# Tuning a minibinder against a protein phosphatase

The target was a protein-serine/threonine phosphatase from Protostomia.

Target sequence: MDLAMFSQIAEITNSLYLSSAAAVRGEKIRSLGITHIINVTLEIPNLQLPNLECIQIRIDDSPSASLGLYFDRCADKINMVDRKGGKTLVHCVAGVSRSASICIAYLMKYHRLTLEQAYRHVKRRRSVIHPNVGFWRQLIDYERRLFGRTTVKMVESSIGWIPDVYYQETKSMMWFPTSSPRFGY

Starting binder: RSALIRKLQRKVVRQYYEAQQSEDDDAFEKFKEKFSGKKLAKILELIDDDDVGGDFVVFLLYLISE

In silico complex, binder last:
Amino acid sequence: MDLAMFSQIAEITNSLYLSSAAAVRGEKIRSLGITHIINVTLEIPNLQLPNLECIQIRIDDSPSASLGLYFDRCADKINMVDRKGGKTLVHCVAGVSRSASICIAYLMKYHRLTLEQAYRHVKRRRSVIHPNVGFWRQLIDYERRLFGRTTVKMVESSIGWIPDVYYQETKSMMWFPTSSPRFGY
Amino acid sequence: RSALIRKLQRKVVRQYYEAQQSEDDDAFEKFKEKFSGKKLAKILELIDDDDVGGDFVVFLLYLISE
Repeated sequence: MDLAMFSQIAEITNSLYLSSAAAVRGEKIRSLGITHIINVTLEIPNLQLPNLECIQIRIDDSPSASLGLYFDRCADKINMVDRKGGKTLVHCVAGVSRSASICIAYLMKYHRLTLEQAYRHVKRRRSVIHPNVGFWRQLIDYERRLFGRTTVKMVESSIGWIPDVYYQETKSMMWFPTSSPRFGY
Repeated sequence: RSALIRKLQRKVVRQYYEAQQSEDDDAFEKFKEKFSGKKLAKILELIDDDDVGGDFVVFLLYLISE
């Protein structure tokens, strides 16, 4: 895992950024021209700066948390901000699960990407993303609702049910480094 | 047990964020004194992957590496 990426802000589209909370600093926000923040945490209060609109989505990074209830609202907000010439930053604590899932949902709804395509796009821009399996189930349901079909399915593995797109990633980590602790990979 | 871990997650994450955003030049060093690498490693050992998503785990690994 490249931990240097933790403090970086990933550009997902011209108007959409994804990061950890650690990367959310006033100077950086201003330099990128970010006008709106979607804070997907229970843990962190919204940054308070002039001319910056922040909303907080109070959801844990837990497979049982209903993040999917917010997919449309967040995606519509990101799109509306883009149409007004603004830029949105979506963050959670580490920028790997909650906020990544929101970015994926937006790409499906407004860029008409399949779930597999949206995940690959975000993963290419921020290699540390790893939505939890409950959020994957909710993203799969969202794709079905948007397009009437799905491109990712849950499969059984040695570590439980995972999305099929993780199979090669998980196989690489779980089969080779047996001396390494399991850390959300 | 998961409620305890989530409460601890909120405490560590919130204080880190507050220290990072503080106008006090010493704030982050004070945070590091309170949440030393050894203490953070102990917190990491308490986490069951089933109870907490990878978000907090990645955060702890980042903090330990600093």

Every structure and binding effect described here was predicted by computer, not measured.

## Helix 4 and the surface around target Phe6

Round 1 tried V58I, which was predicted to impair binding relative to the starting design, the first reference. Binder Val58, in helix 4, had nestled against target Met1, Phe6, Ala94 and Val96. Isoleucine adds just one carbon, yet the variant could not be placed reliably on the target, leaving the cause unclear.

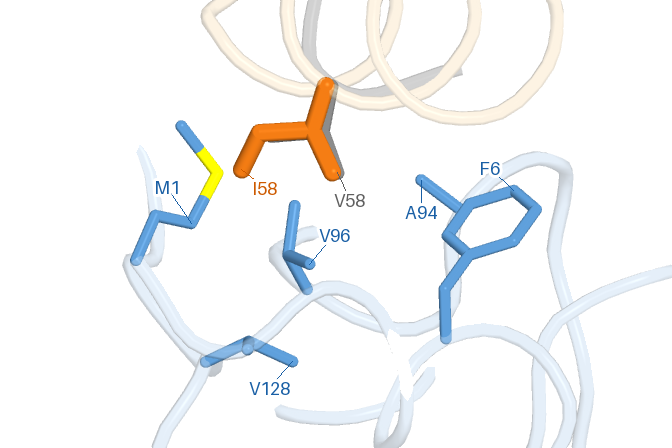
V58I near target Met1, Phe6, Ala94 and Val96, with the old side chain gray, the new one orange and target residues blue. Throughout, dashed lines are the polar contacts of just the one model drawn; some don't hold up in repeat predictions, and the text doesn't count them.

In round 2, R14M/Y62L scored below the reference. Binder Arg14 had only grazed the target, while Tyr62 had rested on target Phe6. The variant's position was uncertain. Losing an aromatic partner for Phe6 may have mattered, but neither substitution was tested alone.

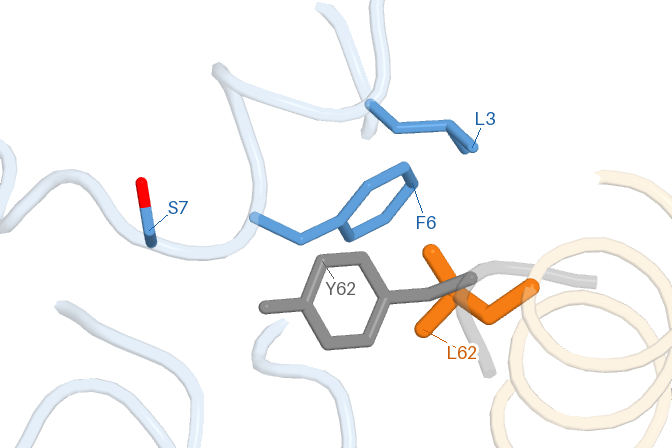
Y62L beside target Leu3, Phe6 and Ser7.

## Helix 1 at target Glu43

R10Y, in round 3, was predicted to improve binding and became the reference. Like the arginine before it, binder Tyr10 lay against target Glu43, and binder Arg14 now settled onto target Pro45. Arg10 had formed no salt bridge with that glutamate, so a broad, less flexible ring may have been a better way to cover the same surface.

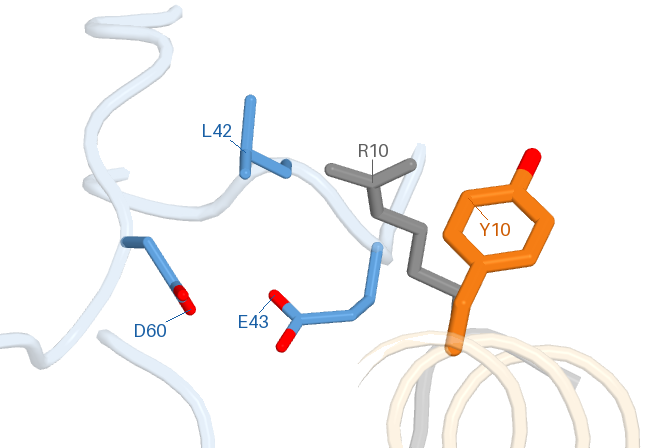
R10Y with target Leu42, Glu43 and Asp60.

## Both ends of helix 4

Round 4 introduced G54I/Y62W, which came out ahead in the prediction and was kept. Binder Ile54 retained the glycine's backbone hydrogen bond to target Asp61 and added packing against target Val96 and His130. Binder Trp62 stayed on target Phe6 and also reached Ala22, while binder Asp55 gained contact with target Val96. Both larger side chains plausibly buried more nonpolar surface, though their contributions could not be separated.

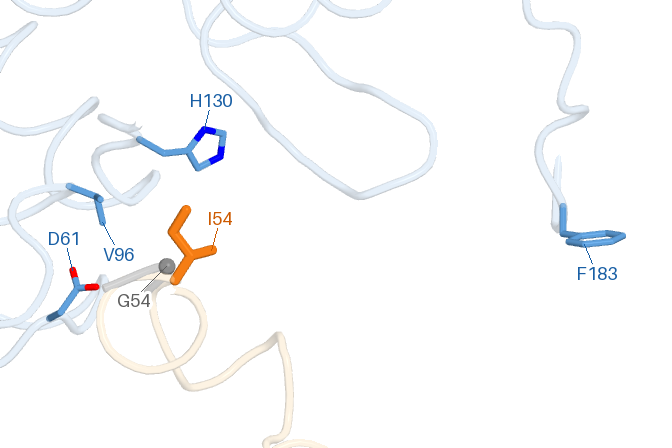
G54I among target Asp61, Val96, His130 and Phe183.

## The polar contacts and their neighbors

Round 5, R6K/Q9R/Y10V/D55S, was expected to reduce affinity sharply. Binder Asp55 had formed a salt bridge with target Arg98 and hydrogen bonds to the backbone of target Val93, Ala94 and Gly95. That stretch bears the signature of a phosphate-binding loop, which is built to cradle a negative charge. The short, neutral Ser55 engaged only target Asp61.

In helix 1, Arg9 gained salt bridges to target Glu43 and Asp60, but Lys6 lost the one Arg6 had made to Asp60, and Val10 lacked the tyrosine's contact with target Leu42. Removing the carboxylate was a likely culprit, though not an isolated one.

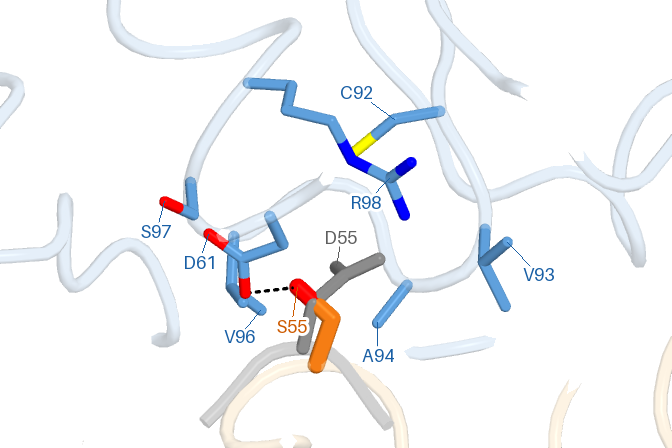
D55S facing target Asp61, Cys92, Val93, Ala94 and Arg98.

With R6Q/Q9H/Y16K/F59Y, round 6 fell far behind in the prediction. No dependable binding position emerged. In the reference, binder Arg6 and Gln9 had held target Asp60, Tyr16 had covered target Ala22, and Phe59 had leaned on target Phe6 and Val93. The variant removed a positive charge from beside an acid and put more polar groups at nonpolar contacts, either of which could have been costly.

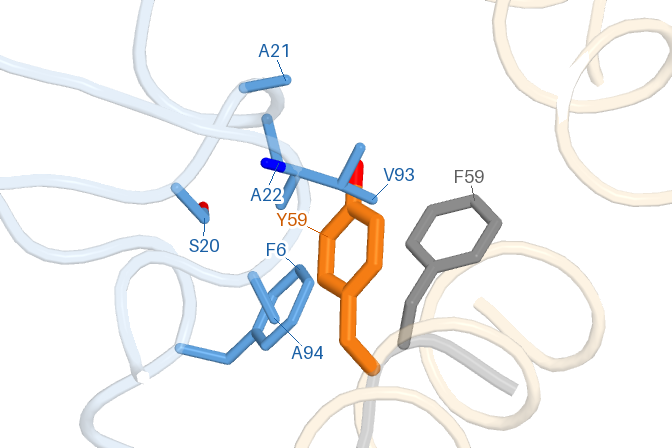
F59Y, laid onto the earlier design's pose, near target Phe6, Ala22, Val93 and Ala94.

Y10Q/Y17P scored far below the reference in round 7, without a trustworthy placement. It removed the binder rings lying on target Leu42 and Glu43 (Tyr10) and on Ile44 and Pro45 (Tyr17). Proline cannot donate a backbone hydrogen bond, so it may also have distorted helix 1.

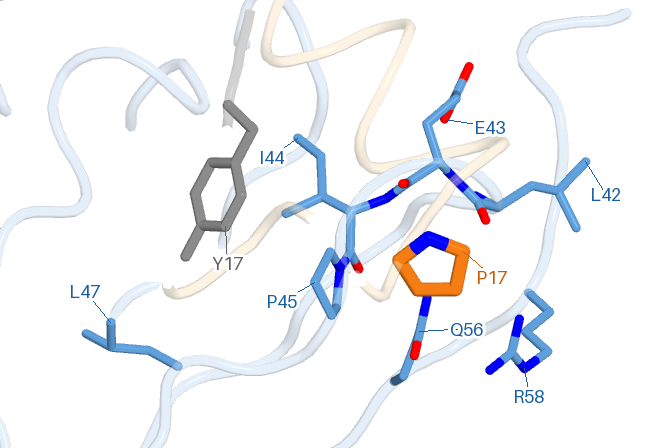
Y17P, laid onto the earlier design's pose, by target Ile44, Pro45 and Leu47.

Round 8 combined R6S/Q9M/D51I/I54K and was predicted to impair binding severely. Binder Ser6 and Met9 gave up the polar links to target Asp60 and Glu43, and position 51 remained out of steady contact. Binder Lys54 kept its backbone bond and its contact with target His130 but left Val96, while binder Gly53 lost its bond to target Asp61. New packing by binder Phe56 and Val58, on target Glu43 and Trp175 respectively, apparently did not compensate.

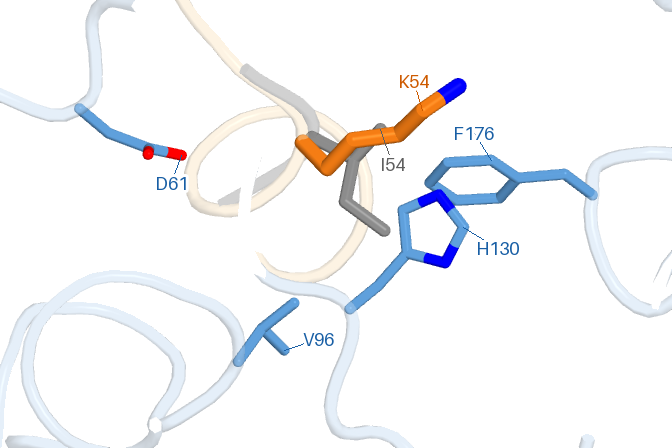
I54K with target Asp61, Val96, His130 and Phe176.

## The aromatic side chains

Round 9 made the single substitution W62S, and expected affinity dropped steeply. Binder Trp62 had spanned target Phe6 and Ala22, whereas serine merely brushed Leu3 and Phe6. With nothing else changed, this was good evidence that the patch favored a large hydrophobic side chain over a small polar one.

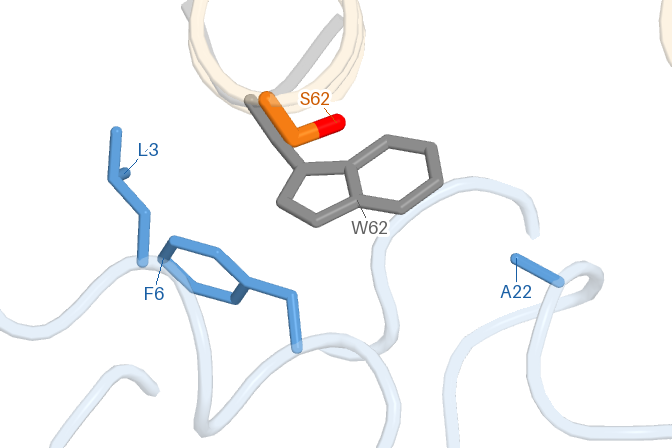
W62S near target Leu3, Phe6 and Ala22.

In round 10, R6M/Q21S/I54Y/F59M came out far behind in the prediction. Its placement was unresolved. Methionine could not reproduce binder Arg6's salt bridge, and serine may have been too short to replace Gln21's hydrogen bond to the backbone of target Val24. The packing residues at binder positions 54 and 59 also changed shape, so no single cause stood out.

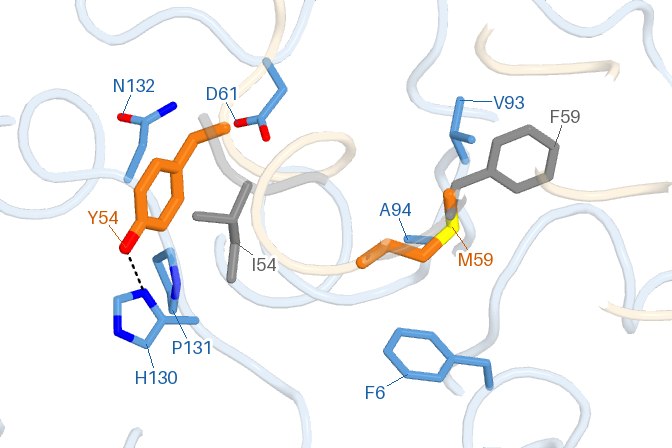
I54Y and F59M with target Phe6, Asp61, Val93, Ala94 and His130.

Y17E/F59Y, in round 11, was predicted to impair binding greatly. The model found no convincing arrangement. Glutamate put a charge where binder Tyr17 had covered target Ile44 and Pro45, and Tyr59 added a hydroxyl to the ring that had met target Phe6 and Val93. Burying polar groups without partners is expensive, which might explain the result.

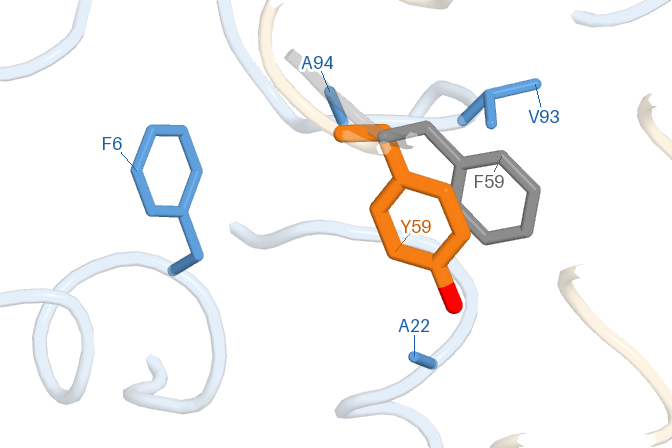
F59Y beside target Phe6, Ala22, Val93 and Ala94.

## Binder position 10 and the surrounding contacts

Round 12 tested Q9R/Y10R/R14K/L61M, which scored well below the reference and could not be docked with confidence. It undid round 3's tyrosine and replaced both Gln9, the hydrogen-bond partner of target Glu43 and Asp60, and Arg14, which had touched target Pro45. Binder Leu61 had only skimmed target Leu3. Extra positive charge near the target's acids was evidently not enough.

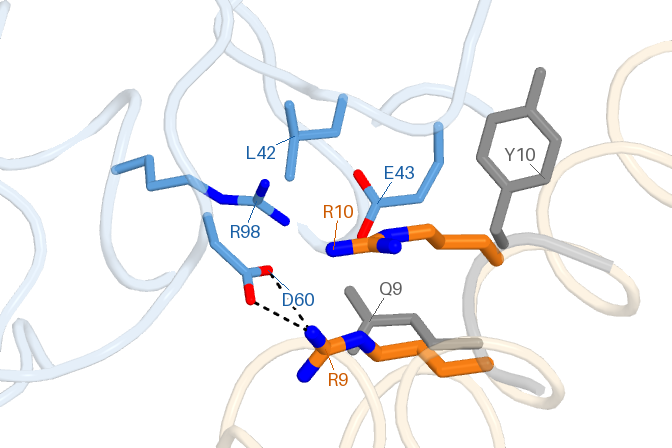
Q9R and Y10R near target Leu42, Glu43, Asp60 and Arg98.

A large reduction in affinity was expected for round 13's Y10N/I54V. Both substitutions shrank binder side chains, one over target Leu42 and Glu43, the other against Val96 and His130. Lost packing was a reasonable explanation, though the modelled complex was too uncertain to confirm it.

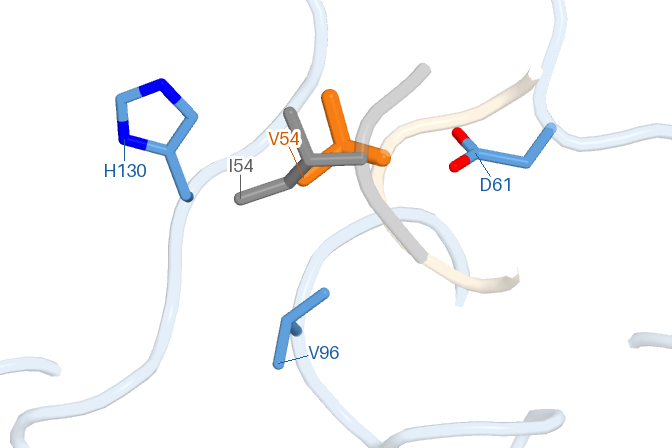
I54V with target Asp61, Val96 and His130.

Round 14, Y10P/Y16L/Q20M/V52A, finished far behind in the prediction. It too lacked a reliable placement. Proline risked bending helix 1, leucine removed the ring over target Ala22, and methionine could not make binder Gln20's hydrogen bond to that residue's backbone. Binder Val52, in a loop, had hardly met the target.

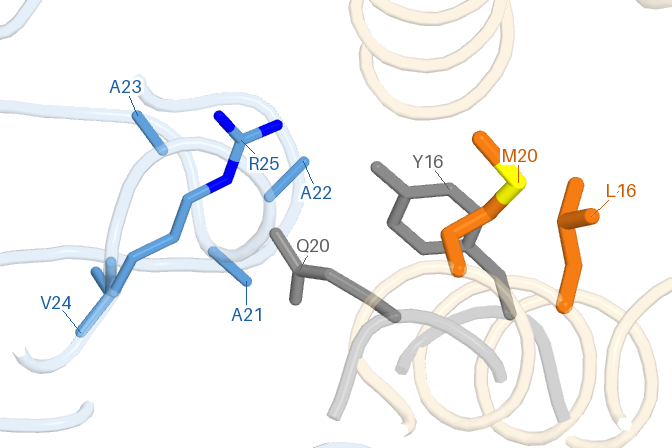
Q20M and Y16L along target Ala21 through Arg25.

Y10N/Y17F/V52E/V58I was predicted to impair binding heavily in round 15, and its position was indeterminate. The changes at binder positions 17 and 58 were conservative, but Asn10 again removed the ring over target Leu42, and Glu52 placed an acid near target Asp61. Every replacement of Tyr10 so far had fared badly, although always alongside other substitutions.

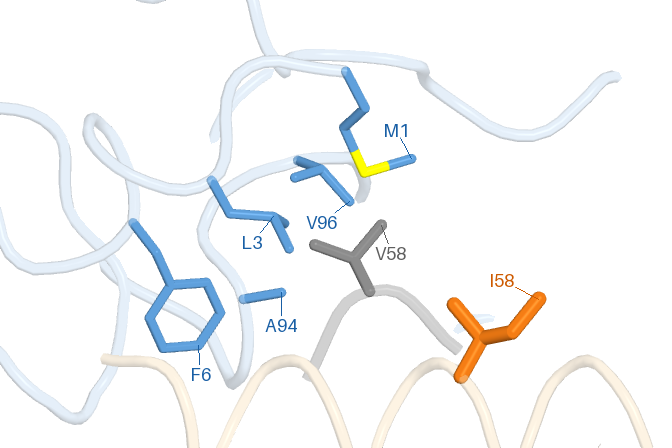
V58I, laid onto the earlier design's pose, among target Met1, Leu3, Phe6, Ala94 and Val96.

## The target loop from Cys92 to Arg98

Round 16 brought Y16W/D51R/D55E/V58I, which was expected to enhance affinity and became the reference. Binder Glu55 kept the salt bridge to target Arg98 and now hydrogen-bonded to the backbone of Val93, Ala94, Ser97 and Arg98, with new packing on Cys92 and Ser97. Its extra methylene seemed to carry the charge deeper into the loop.

Binder Trp16 covered target Ala21 as well as Ala22, although binder Gln20 lost its hold on Ala22. Binder Ile58 added contact with target Val96, and Arg51 made no lasting contact. No substitution could take sole credit, and since V58I alone had scored below the starting design, its effect may have depended on the surrounding residues.

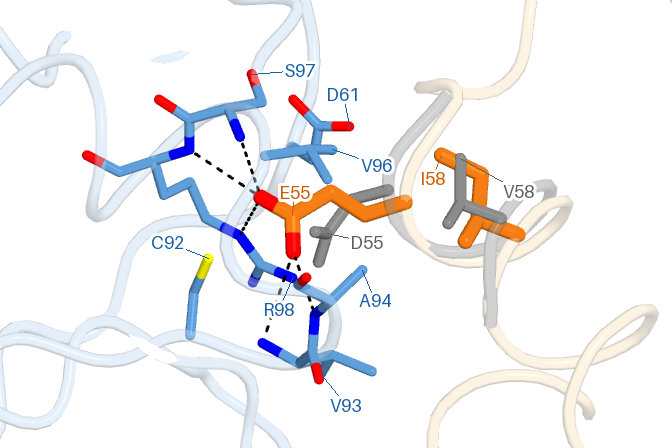
D55E and V58I with target Asp61, Cys92, Val93, Ala94, Val96, Ser97 and Arg98.

## Helix 1 from target Asp60 to Leu47

In round 17, R6K/Y17F scored above the reference and replaced it. Binder Lys6 preserved the salt bridge to target Asp60. Binder Phe17 kept target Ile44 and Pro45 and added Val24 and Leu47, suggesting that the ring fitted this greasy patch better without a hydroxyl. Binder Gln20 also bonded to the backbone of target Ala21, and Gln21 met target Leu47. Both substitutions had appeared in poorly scoring combinations, a reminder that a group's result says little about each member.

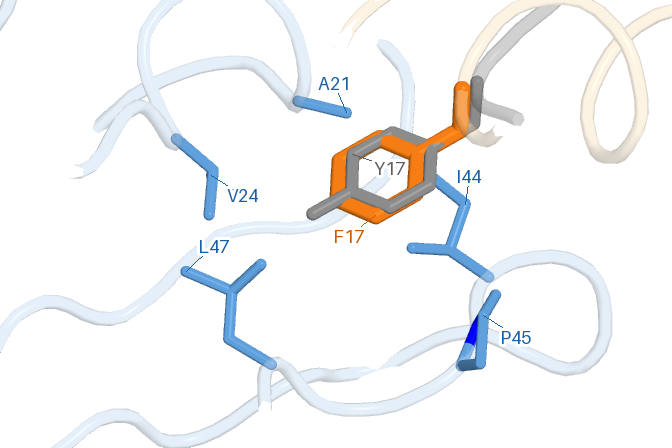
Y17F among target Ala21, Val24, Ile44, Pro45 and Leu47.

Round 18 tried Q9Y/V52I and came out behind in the prediction. Binder Gln9 had hydrogen-bonded to target Glu43 and Asp60, whereas Tyr9 made only glancing contact with Glu43 and Val93. Position 52 stayed clear of the target. Binder Tyr10 gained a hydrogen bond to target Asp60 and Phe17 reached target Ala21, but these apparently did not offset losing the glutamine.

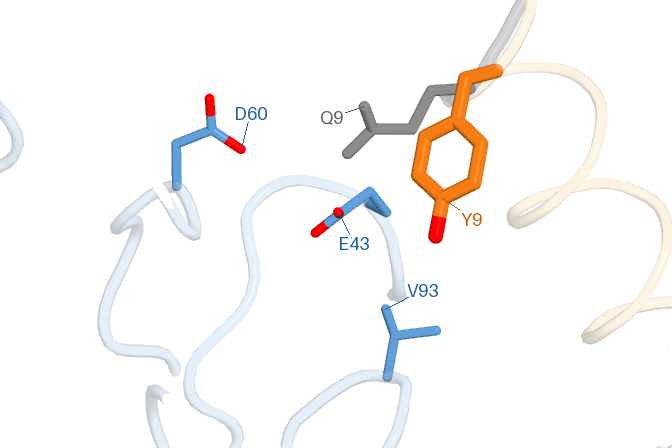
Q9Y near target Glu43, Asp60 and Val93.

## What this target wants from a binder

The round 17 design was the best overall, scoring far above the start with a confidently predicted interface. It carried R6K/R10Y/Y16W/Y17F/D51R/G54I/D55E/V58I/Y62W.

Final binder: RSALIKKLQYKVVRQWFEAQQSEDDDAFEKFKEKFSGKKLAKILELIDDDRVGIEFVIFLLWLISE

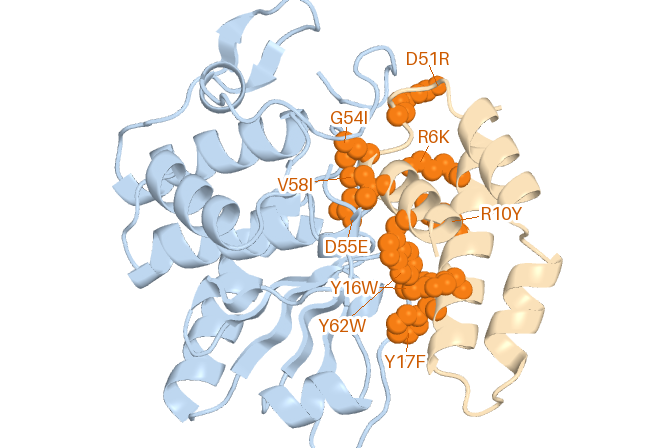
The final complex, with the target pale blue, the binder pale orange and side chains that differ from the start as orange spheres.

On helix 4, the predictions favored an acid at binder position 55, glutamate in the best design, reaching the target's Cys92–Arg98 loop. Around it they favored hydrophobic packing: Ile54, whose backbone held target Asp61, and Ile58, Phe59 and Trp62 around target Phe6.

On helix 1, they favored a positive charge at position 6 for target Asp60, Gln9 for Glu43 and Asp60, and rings at positions 10, 16 and 17. Binder Val13 filled in against target Ile44 and Val93, while Gln20 and Gln21 hydrogen-bonded to the target backbone.

They disfavored shrinking Trp62 or Tyr10, removing the acid at 55 or the amide at 9, putting proline in helix 1, and adding polar groups at nonpolar contacts. Only the preferences for tyrosine over arginine at 10, tryptophan over serine at 62, and valine over isoleucine at 58 in the starting design came from single substitutions; the rest were inferred from combinations and modelled contacts.